The starting design is a 73-residue minibinder set against the putative pterin-4-alpha-carbinolamine dehydratase of Teredinibacter turnerae.

Target sequence: MPIEIPAAELATAHCEICGKGAQSLTAPEQAAMLKVLDGWRLESLPDTPAAFIKDFQFANFSDALNFVNELGVVAEQESHHPLLTLTWGRVTVSWWSHSIGSVHRNDAVMAAKTDAVYQQRFA

Starting binder: QPFPPEFRPTPEFLGVRIRFRLRRDPAAPPQYEYFRIPRKPFGNVATEAVAAAREALGADAVDPEIQIRAADN

Predicted structure:
């Protein structure tokens, strides 16, 4: 059984370099990550590989914009960026690693950091 | 709807897709507009994407969905 890493520990970790030879998360590792990443799902979209995906709700458009901008700062710090989809009051965040066409430990780290950004100022 | 090659993100630019519907023809399929915005090292990406969307959309456009994509997903 893969070790379940607490979300708080993932949120404080840093992304690693993820080249084409990097190992994607195995199905058991994906399941372990989803157990600790509350409200995240793993699915494929028509034009993306399998990704960790979560919808975030906001009381107004300004809060949604501020959230995306703050997440952008974290993504730049880690050199790993999400797919972002914005409508009024809702942001959908998708994480995957382009170099391997799948989810990597980095994507779980970023999902946990995404939750931390949301919880800190927007929850 | 995938990004056309000329609007795909690069290390210097984010790709932005806007999906919207036309008020005058709500039964029509969704419409799409694409552009690039400069990638910033600091938290301005949503503001820039919304500004670009506002400039690109006419008065007939409703229900916009803005998608932002970087080269290093």
């Amino acid at each position: 059984m893969p070790i379940e890493i607490p979300a708080a520990e993932l949120a404080t970790a840093h992304c690693e370099i993820c080249g084409k030879g990097a190992q994607s998360l195995t199905a058991p590792e994906q399941a372990a990550m989803l157990k600790v990443l509350d409200g995240w799902r793993l699915e494929s979209l028509p034009d993306t590989p399998a990704a960790f995906i979560k919808d975030f709700q906001f009381a107004n458009f300004s809060d949604a914009l501020n959230f995306v901008n703050e997440l952008g700062v974290v993504a730049e710090q880690e050199s790993h960026h999400p797919l972002l989809t914005l409508t009024w009051g809702r942001v959908t965040v998708s994480w995957w690693s382009h170099s391997i066409g799948s989810v990597h430990r980095n994507d779980a780290v970023m999902a946990a950091k995404t939750d931390a950004v949301y919880q800190q100022r927007f929850a | 709807q995938p990004f056309p090659p000329e609007f795909r993100p690069t290390p210097e630019f984010l790709g932005v897709r806007i999906r919207f519907r036309l008020r005058r023809d709500p039964a029509a399929p969704p419409q799409y507009e694409y552009f690039r915005i400069p990638r910033k090292p600091f938290g301005n990406v949503a503001t820039e994407a919304v500004a670009a969307a506002r400039e690109a959309l006419g008065a007939d456009a409703v229900d916009p969905e803005i998608q932002i994509r970087a080269a290093d997903n």

All structures and binding effects here are computed, not measured. Target residues are always labelled as such; the rest belong to the binder.

The binder's third strand pairs with a target strand, through backbone hydrogen bonds from Ile66 to target Leu86 and from Ile68 to target Leu84. Its first helix lays Ala46 and Val50 on a hydrophobic patch formed by target Phe61, Leu65 and Val68, and hydrogen-bonds to target Asn69. Salt bridges join Arg39 to target Glu76 and Arg69 to target Asp47. Each design is made from, and compared with, the best so far, called the reference.

## Design 1

Arginine goes in place of Gln1, which grazes target Asp47, and glutamate in place of strand residue Gln67, which rests on target Leu83. Compared with the reference, this binder shows a predicted loss of affinity and is set aside. Glu67 keeps its contact, Arg1 has no stable partner, and Val45 loses its hydrogen bond to target Asn69. Either substitution could be responsible.

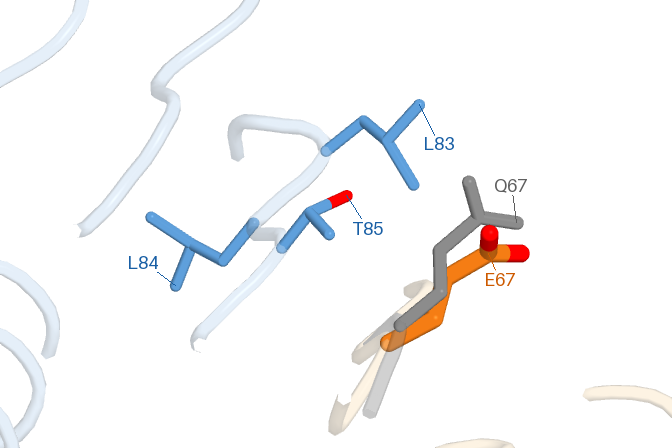
Glutamate in place of Gln67 near target Leu83, Leu84 and Thr85, with the old side chain gray, the new orange and the target blue. Only one of the repeated predictions is pictured each time, with dashes for its possible hydrogen bonds; the discussion ignores those that don't recur across predictions.

## Design 2

Aspartate goes in place of Pro41, a loop residue with no stable contact, leucine in place of Pro64, which brushes target Leu86 and Thr87, and glutamate in place of Gln67, on target Leu83. With these substitutions, affinity is expected to rise greatly, and this becomes the reference. Leu64 now also brushes target Trp88, but contacts change too little to explain the gain. Removing prolines may let the loop and strand settle better.

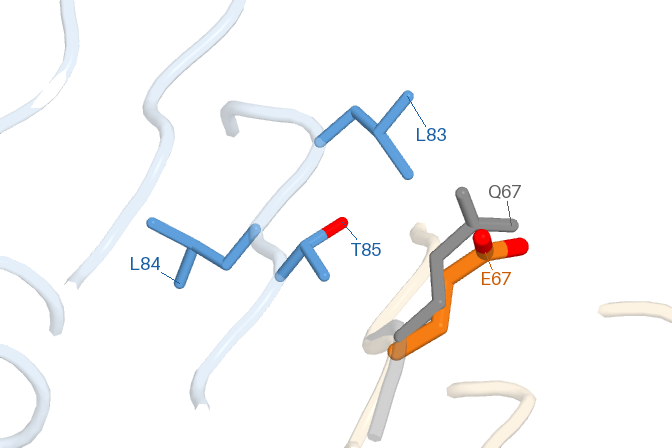
Glutamate in place of Gln67, beside target Leu83, Leu84 and Thr85.

## Design 3

Glycine goes in place of Ala46, which nestles against target Leu65 and Val68, and phenylalanine in place of Ile68, paired with target Leu84. Together they greatly weaken predicted binding and are dropped. Phe68 gains packing against target Val68, Leu84 and Leu86, while Gly46 keeps only its backbone hydrogen bond. Glycine may leave a gap and loosen the helix, or the ring may crowd the interface.

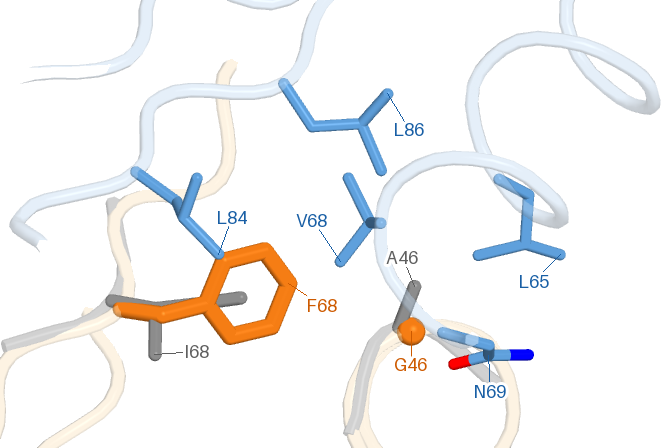
Phenylalanine in place of Ile68 and glycine in place of Ala46, with target Leu65, Val68, Leu84 and Leu86.

## Design 4

This design has arginine in place of Gln1, aspartate in place of Asn44 and isoleucine in place of helix residue Ala52. Only Asn44, in a loop, reaches the target, grazing its Asn69. Introducing these decreases predicted affinity, so the reference stands. Contacts are unchanged and offer no explanation. Arg1 also appears in design 1, which makes it a suspect without isolating it.

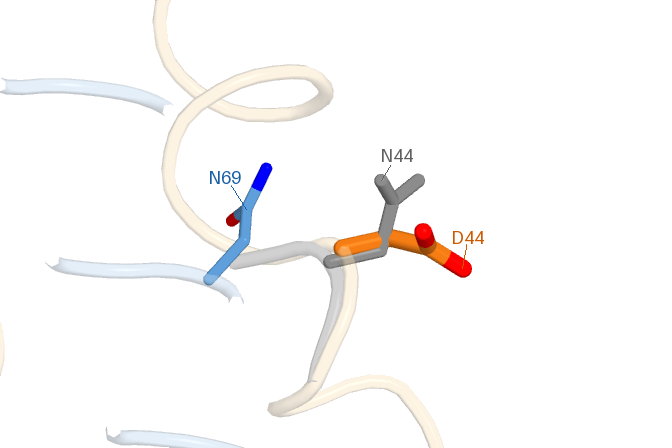
Aspartate in place of Asn44, beside target Asn69.

## Design 5

Isoleucine goes in place of loop residue Gly43, which skims target Asn69, Gly72 and Val73; tyrosine in place of Ile68, paired with target Leu84; and serine in place of terminal Asn73, loosely touching target His81, Trp96 and their neighbours. Against the reference, this binder shows a large predicted loss of affinity and is dropped. It cannot be placed reliably on the target; extra bulk at 43 or 68 may obstruct the fit.

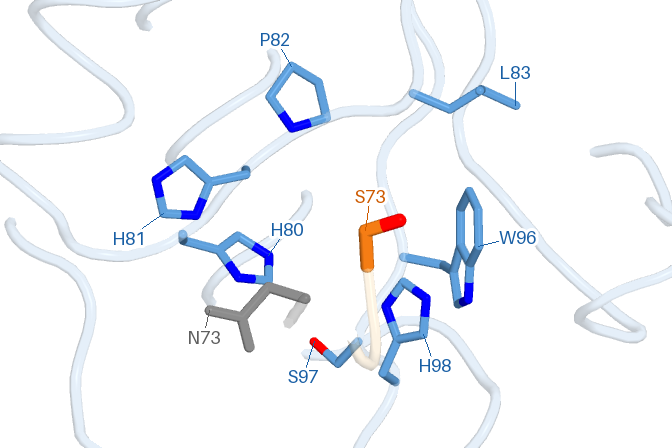
Serine in place of Asn73, laid onto the earlier pose, near target His81, Trp96 and His98.

## Design 6

Glutamate goes in place of Val62, a loop residue without a stable partner, and threonine in place of strand residue Ala70, which rests on target His81. With this pair, affinity is expected to increase, and the design becomes the reference. Glu62 now lies against target Phe61, presumably through its methylene groups. Thr70 keeps its contact, and a small polar side chain may suit the histidine. Either could supply the gain.

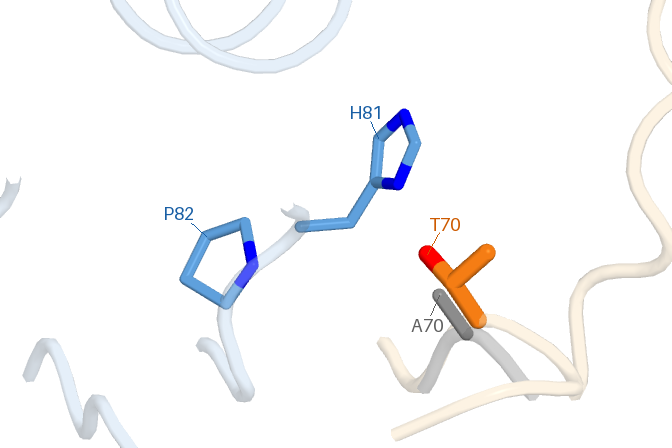
Threonine in place of Ala70, beside target His81 and Pro82.

## Design 7

Threonine goes in place of Ile66, paired with target Leu86, and proline in place of Glu67, on target Leu83. The substitutions sharply weaken modelled binding and are discarded. Both residues now only graze the target strand, the backbone bond at 66 is gone, and Arg23 loses its packing against target Trp88. Proline lacks an amide hydrogen and fits strands poorly, so it plausibly disrupts the pairing.

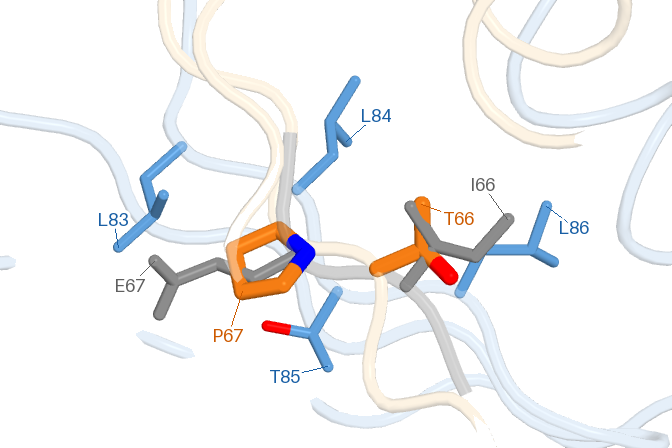
Threonine in place of Ile66 and proline in place of Glu67, along target Leu83 to Leu86.

## Design 8

Proline goes in place of Ile66, paired with target Leu86, and glycine in place of tail residue Asp72, which brushes target His98. Introducing them greatly decreases predicted affinity, and neither is kept. The binder shifts, Pro66 meets target Phe61, and Leu14, Arg23 and Arg39 lose their packing against target His81, Trp88 and Glu76 respectively. The likely cause is that proline cannot donate a backbone hydrogen bond.

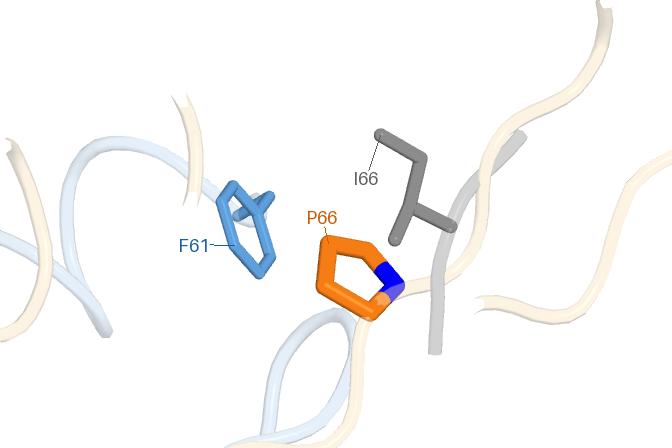
Proline in place of Ile66 near target Phe61, with the old binder laid onto the new pose.

## Design 9

Tryptophan goes in place of loop residue Arg23, which lies against target Trp88, and isoleucine in place of Leu64, whose backbone bonds to target Thr87. This binder shows essentially no change in predicted affinity, so the reference stays. Both contacts fade to light touches, while Asn73 gains packing against target Trp96, which may compensate.

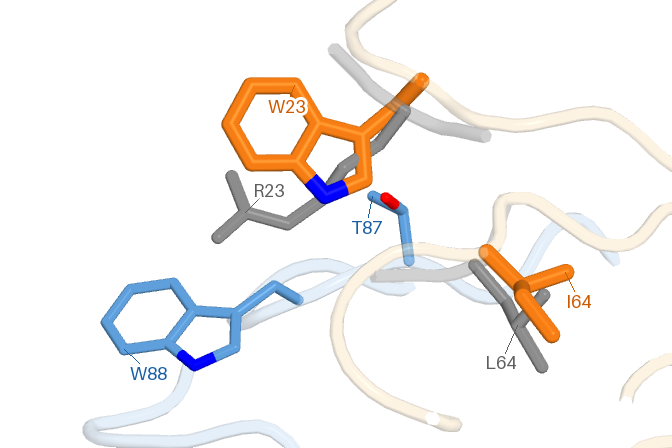
Isoleucine in place of Leu64 and tryptophan in place of Arg23, near target Thr87 and Trp88.

## Design 10

Glutamine goes in place of Phe42, a loop residue covering target Gly72 and His81, and serine in place of Asp72, which brushes target His98. With these, affinity is expected to fall steeply, and the reference holds. Gln42 keeps both contacts and hydrogen-bonds to target His81, and Ser72 makes a backbone bond to target His98. However, Leu14, Arg23 and Arg39 lose packing. New hydrogen bonds apparently cannot replace a buried hydrophobic ring.

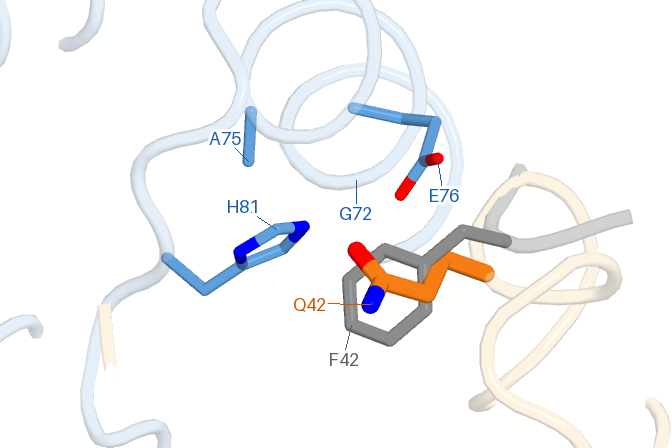
Glutamine in place of Phe42, among target Gly72, Ala75, Glu76 and His81.

## Design 11

Lysine goes in place of Phe42, on target Gly72 and His81, and alanine in place of Leu64, bonded to target Thr87. The pair greatly weakens predicted binding and is dropped. Ala64 retains the backbone bond, but Lys42 finds no stable partner, and Leu14, Arg23 and Arg39 again lose packing. Burying a charge at 42 is probably costly, though the smaller side chain at 64 may contribute.

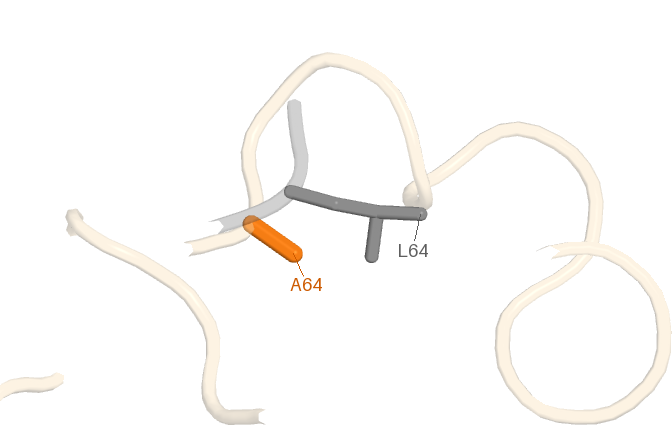
Alanine in place of Leu64, with no target residue near enough to draw.

## Design 12

Leucine goes in place of Phe42, on target Gly72 and His81; methionine in place of strand residue Glu65, on target Thr85 and Thr87; and lysine in place of Arg69, which contacts target Asp47 and Leu83. Introducing these leaves predicted affinity about unchanged, and the reference stays. Leu42 sits against target Gly72 and Glu76, Met65 keeps both contacts, and Lys69 keeps its packing without the salt bridge. This suggests that hydrophobicity matters more than aromaticity at 42.

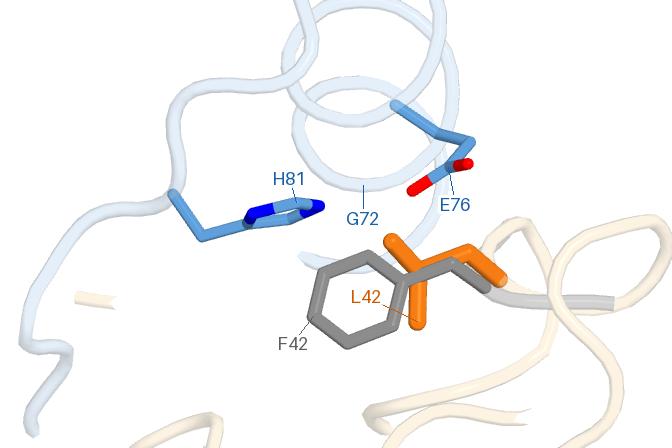
Leucine in place of Phe42, beside target Gly72, Glu76 and His81.

## Design 13

Threonine goes in place of Arg23, on target Trp88, and tyrosine in place of Ala46, on target Leu65 and Val68. Compared with the reference, this binder shows a large predicted loss of affinity and is discarded. Thr23 loses contact, while Tyr46 reaches target Val68, Asn69 and Leu84. Val45 and Leu64 lose hydrogen bonds and Val50 leaves target Leu65, suggesting that the ring wedges the helix away.

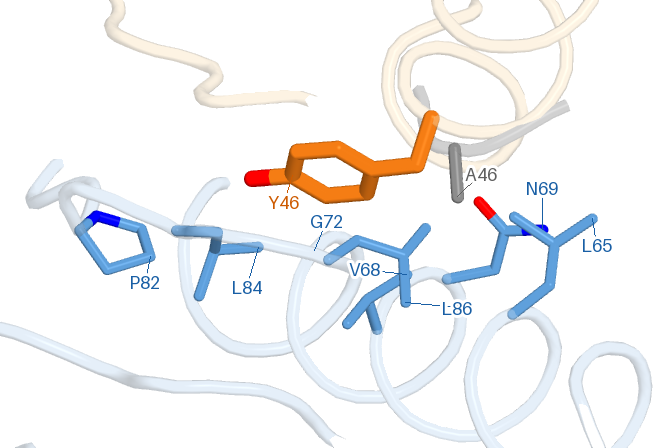
Tyrosine in place of Ala46, among target Leu65, Val68, Asn69 and Leu84.

## Design 14

The tail takes arginine in place of Asp72, which brushes target His98, and valine in place of Asn73, which grazes target His81, Trp96 and His98. With both, affinity is expected to stay about level, so neither is adopted. Arg72 rests on target His98, and Val73 has no lasting contact. Tolerance of a charge reversal suggests that the tail contributes little.

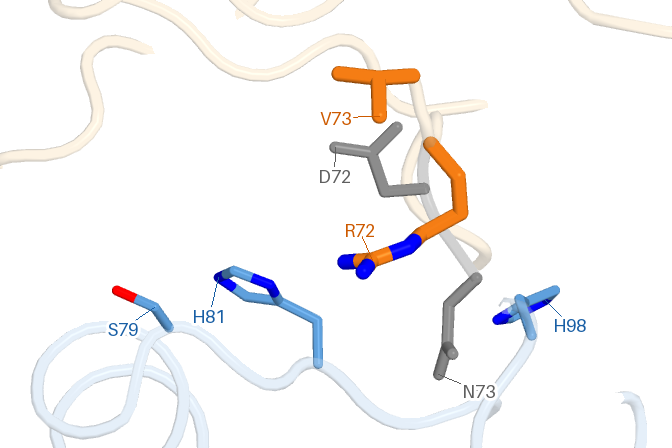
Valine in place of Asn73 and arginine in place of Asp72 near target Ser79, His81 and His98, with the old binder laid onto the new pose.

## Design 15

Methionine goes in place of loop residue Ala61, on target Phe61; aspartate in place of Ile68, paired with target Leu84; and tyrosine in place of Asn73, lightly touching target His81, Trp96 and His98. These greatly weaken modelled binding and are dropped. The binder shifts: Met61 loses contact, Asp68 no longer pairs, Tyr73 only grazes target His81, and the Arg39 salt bridge breaks. A carboxylate beside the target's leucines is a likely cause.

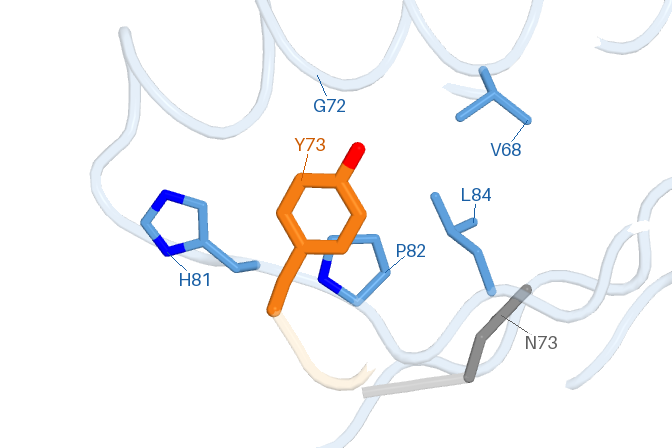
Tyrosine in place of Asn73, with target His81, Pro82 and Leu84 and the old binder laid onto the new pose.

## Design 16

Lysine goes in place of both Phe42, on target Gly72 and His81, and Glu65, on target Thr85 and Thr87, with tyrosine in place of Asp72, which brushes target His98. Introducing them greatly decreases predicted affinity, and the reference stands. No dependable binding geometry emerges to explain this, though Lys42 also accompanies the loss in design 11.

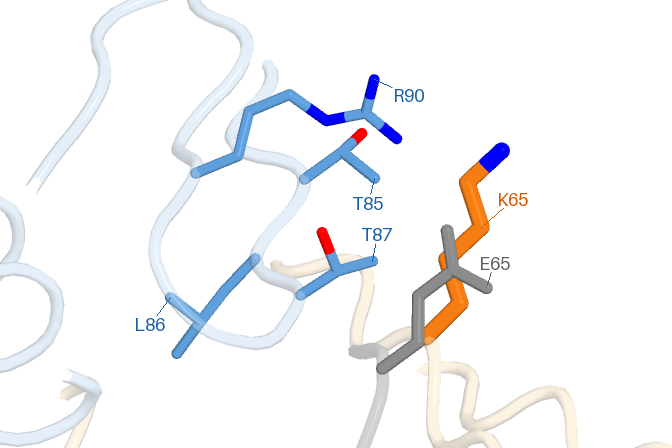
Lysine in place of Glu65, near target Thr85, Leu86, Thr87 and Arg90.

## Design 17

Alanine goes in place of loop residue Arg39, salt-bridged to target Glu76; asparagine in place of Phe42, on target Gly72 and His81; and threonine in place of Ile66, paired with target Leu86. With these, affinity is expected to drop sharply, so none is kept. Ala39 loses contact and Asn42 merely grazes target Val73. Thr66 stays paired, which points toward the loop's lost charge and hydrophobic surface.

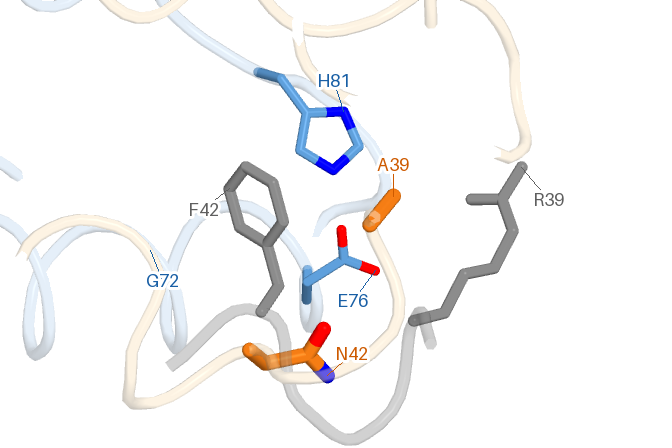
Asparagine in place of Phe42 and alanine in place of Arg39, near target Gly72, Glu76 and His81.

## Design 18

Asparagine goes in place of Arg39, bridged to target Glu76, and phenylalanine in place of Ile68, paired with target Leu84. Together they greatly weaken predicted binding and are set aside. Short, neutral Asn39 only brushes its partner, while Phe68 stays paired and presses against target Leu84 and Leu86. The missing salt bridge, the ring's bulk or both could be responsible.

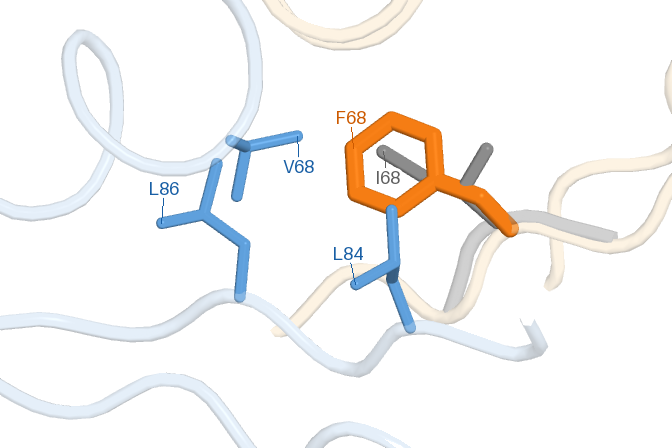
Phenylalanine in place of Ile68, beside target Val68, Leu84 and Leu86.

## Design 19

Lysine goes in place of Arg23, on target Trp88, and glutamine in place of Asn73, which grazes target His81, Trp96 and His98. Against the reference, this binder shows a large predicted loss of affinity and is dropped. Lys23 loses contact, while Gln73 settles against target His81, Pro82, Leu83 and Trp96 and bonds to the backbone of target His98. Leu14, Arg39 and Ala61 lose packing, so the tail may engage at the expense of the wider interface.

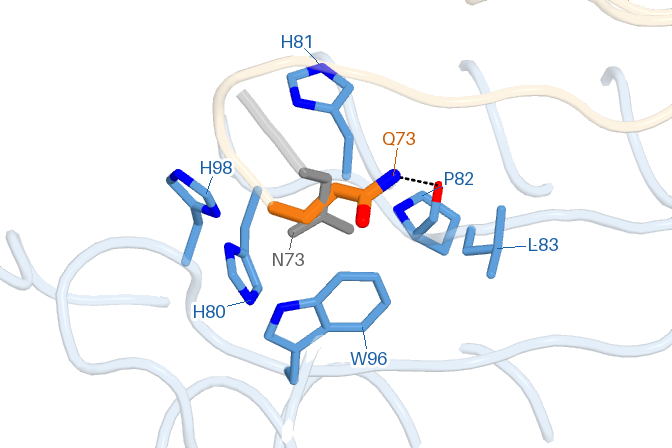
Glutamine in place of Asn73, among target His81, Pro82, Leu83, Trp96 and His98.

## What the predictions favor

Design 6 is the best overall and is predicted to bind far better than the start. It carries aspartate in place of Pro41, glutamate in place of Val62, leucine in place of Pro64, glutamate in place of Gln67 and threonine in place of Ala70.

Final binder: QPFPPEFRPTPEFLGVRIRFRLRRDPAAPPQYEYFRIPRKDFGNVATEAVAAAREALGADAEDLEIEIRTADN

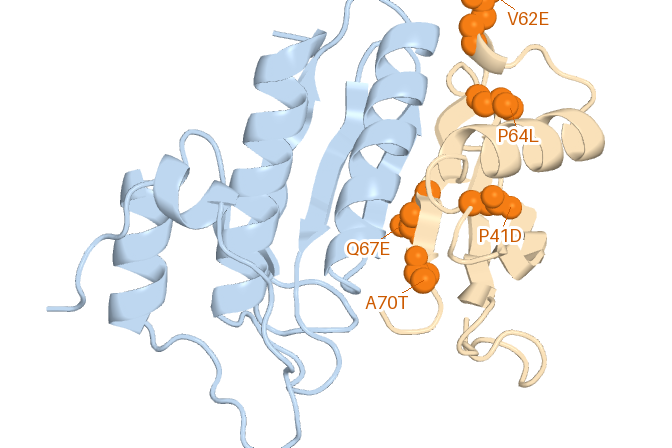
The final complex, with the target pale blue, the binder pale orange and side chains that differ from the start as orange spheres.

Because substitutions always come in groups, preferences at single positions are inferences. The predictions favor a regular strand paired with target Leu84 and Leu86, with isoleucine at 66 and 68 and leucine or isoleucine at 64. Glutamate at 62 and threonine at 70 are favored as a pair, meeting target Phe61 and His81. On the helix, small Ala46 and hydrophobic Val50 cover the target's nonpolar patch, beside hydrogen bonds to target Asn69. In the preceding loop, the predictions favor arginine at 39, opposite target Glu76, and phenylalanine or leucine at 42, over target Gly72.

Positions 23, 65, 69, 72 and 73 accept some substitutions, although even conservative ones at 23 and 73 fare badly together. The predictions disfavor proline within the paired strand, polar or charged residues at 42, glycine or a bulky ring at 46, aromatic or acidic residues at 68, and removal of Arg39. Added contacts are a poor guide when established ones are lost elsewhere.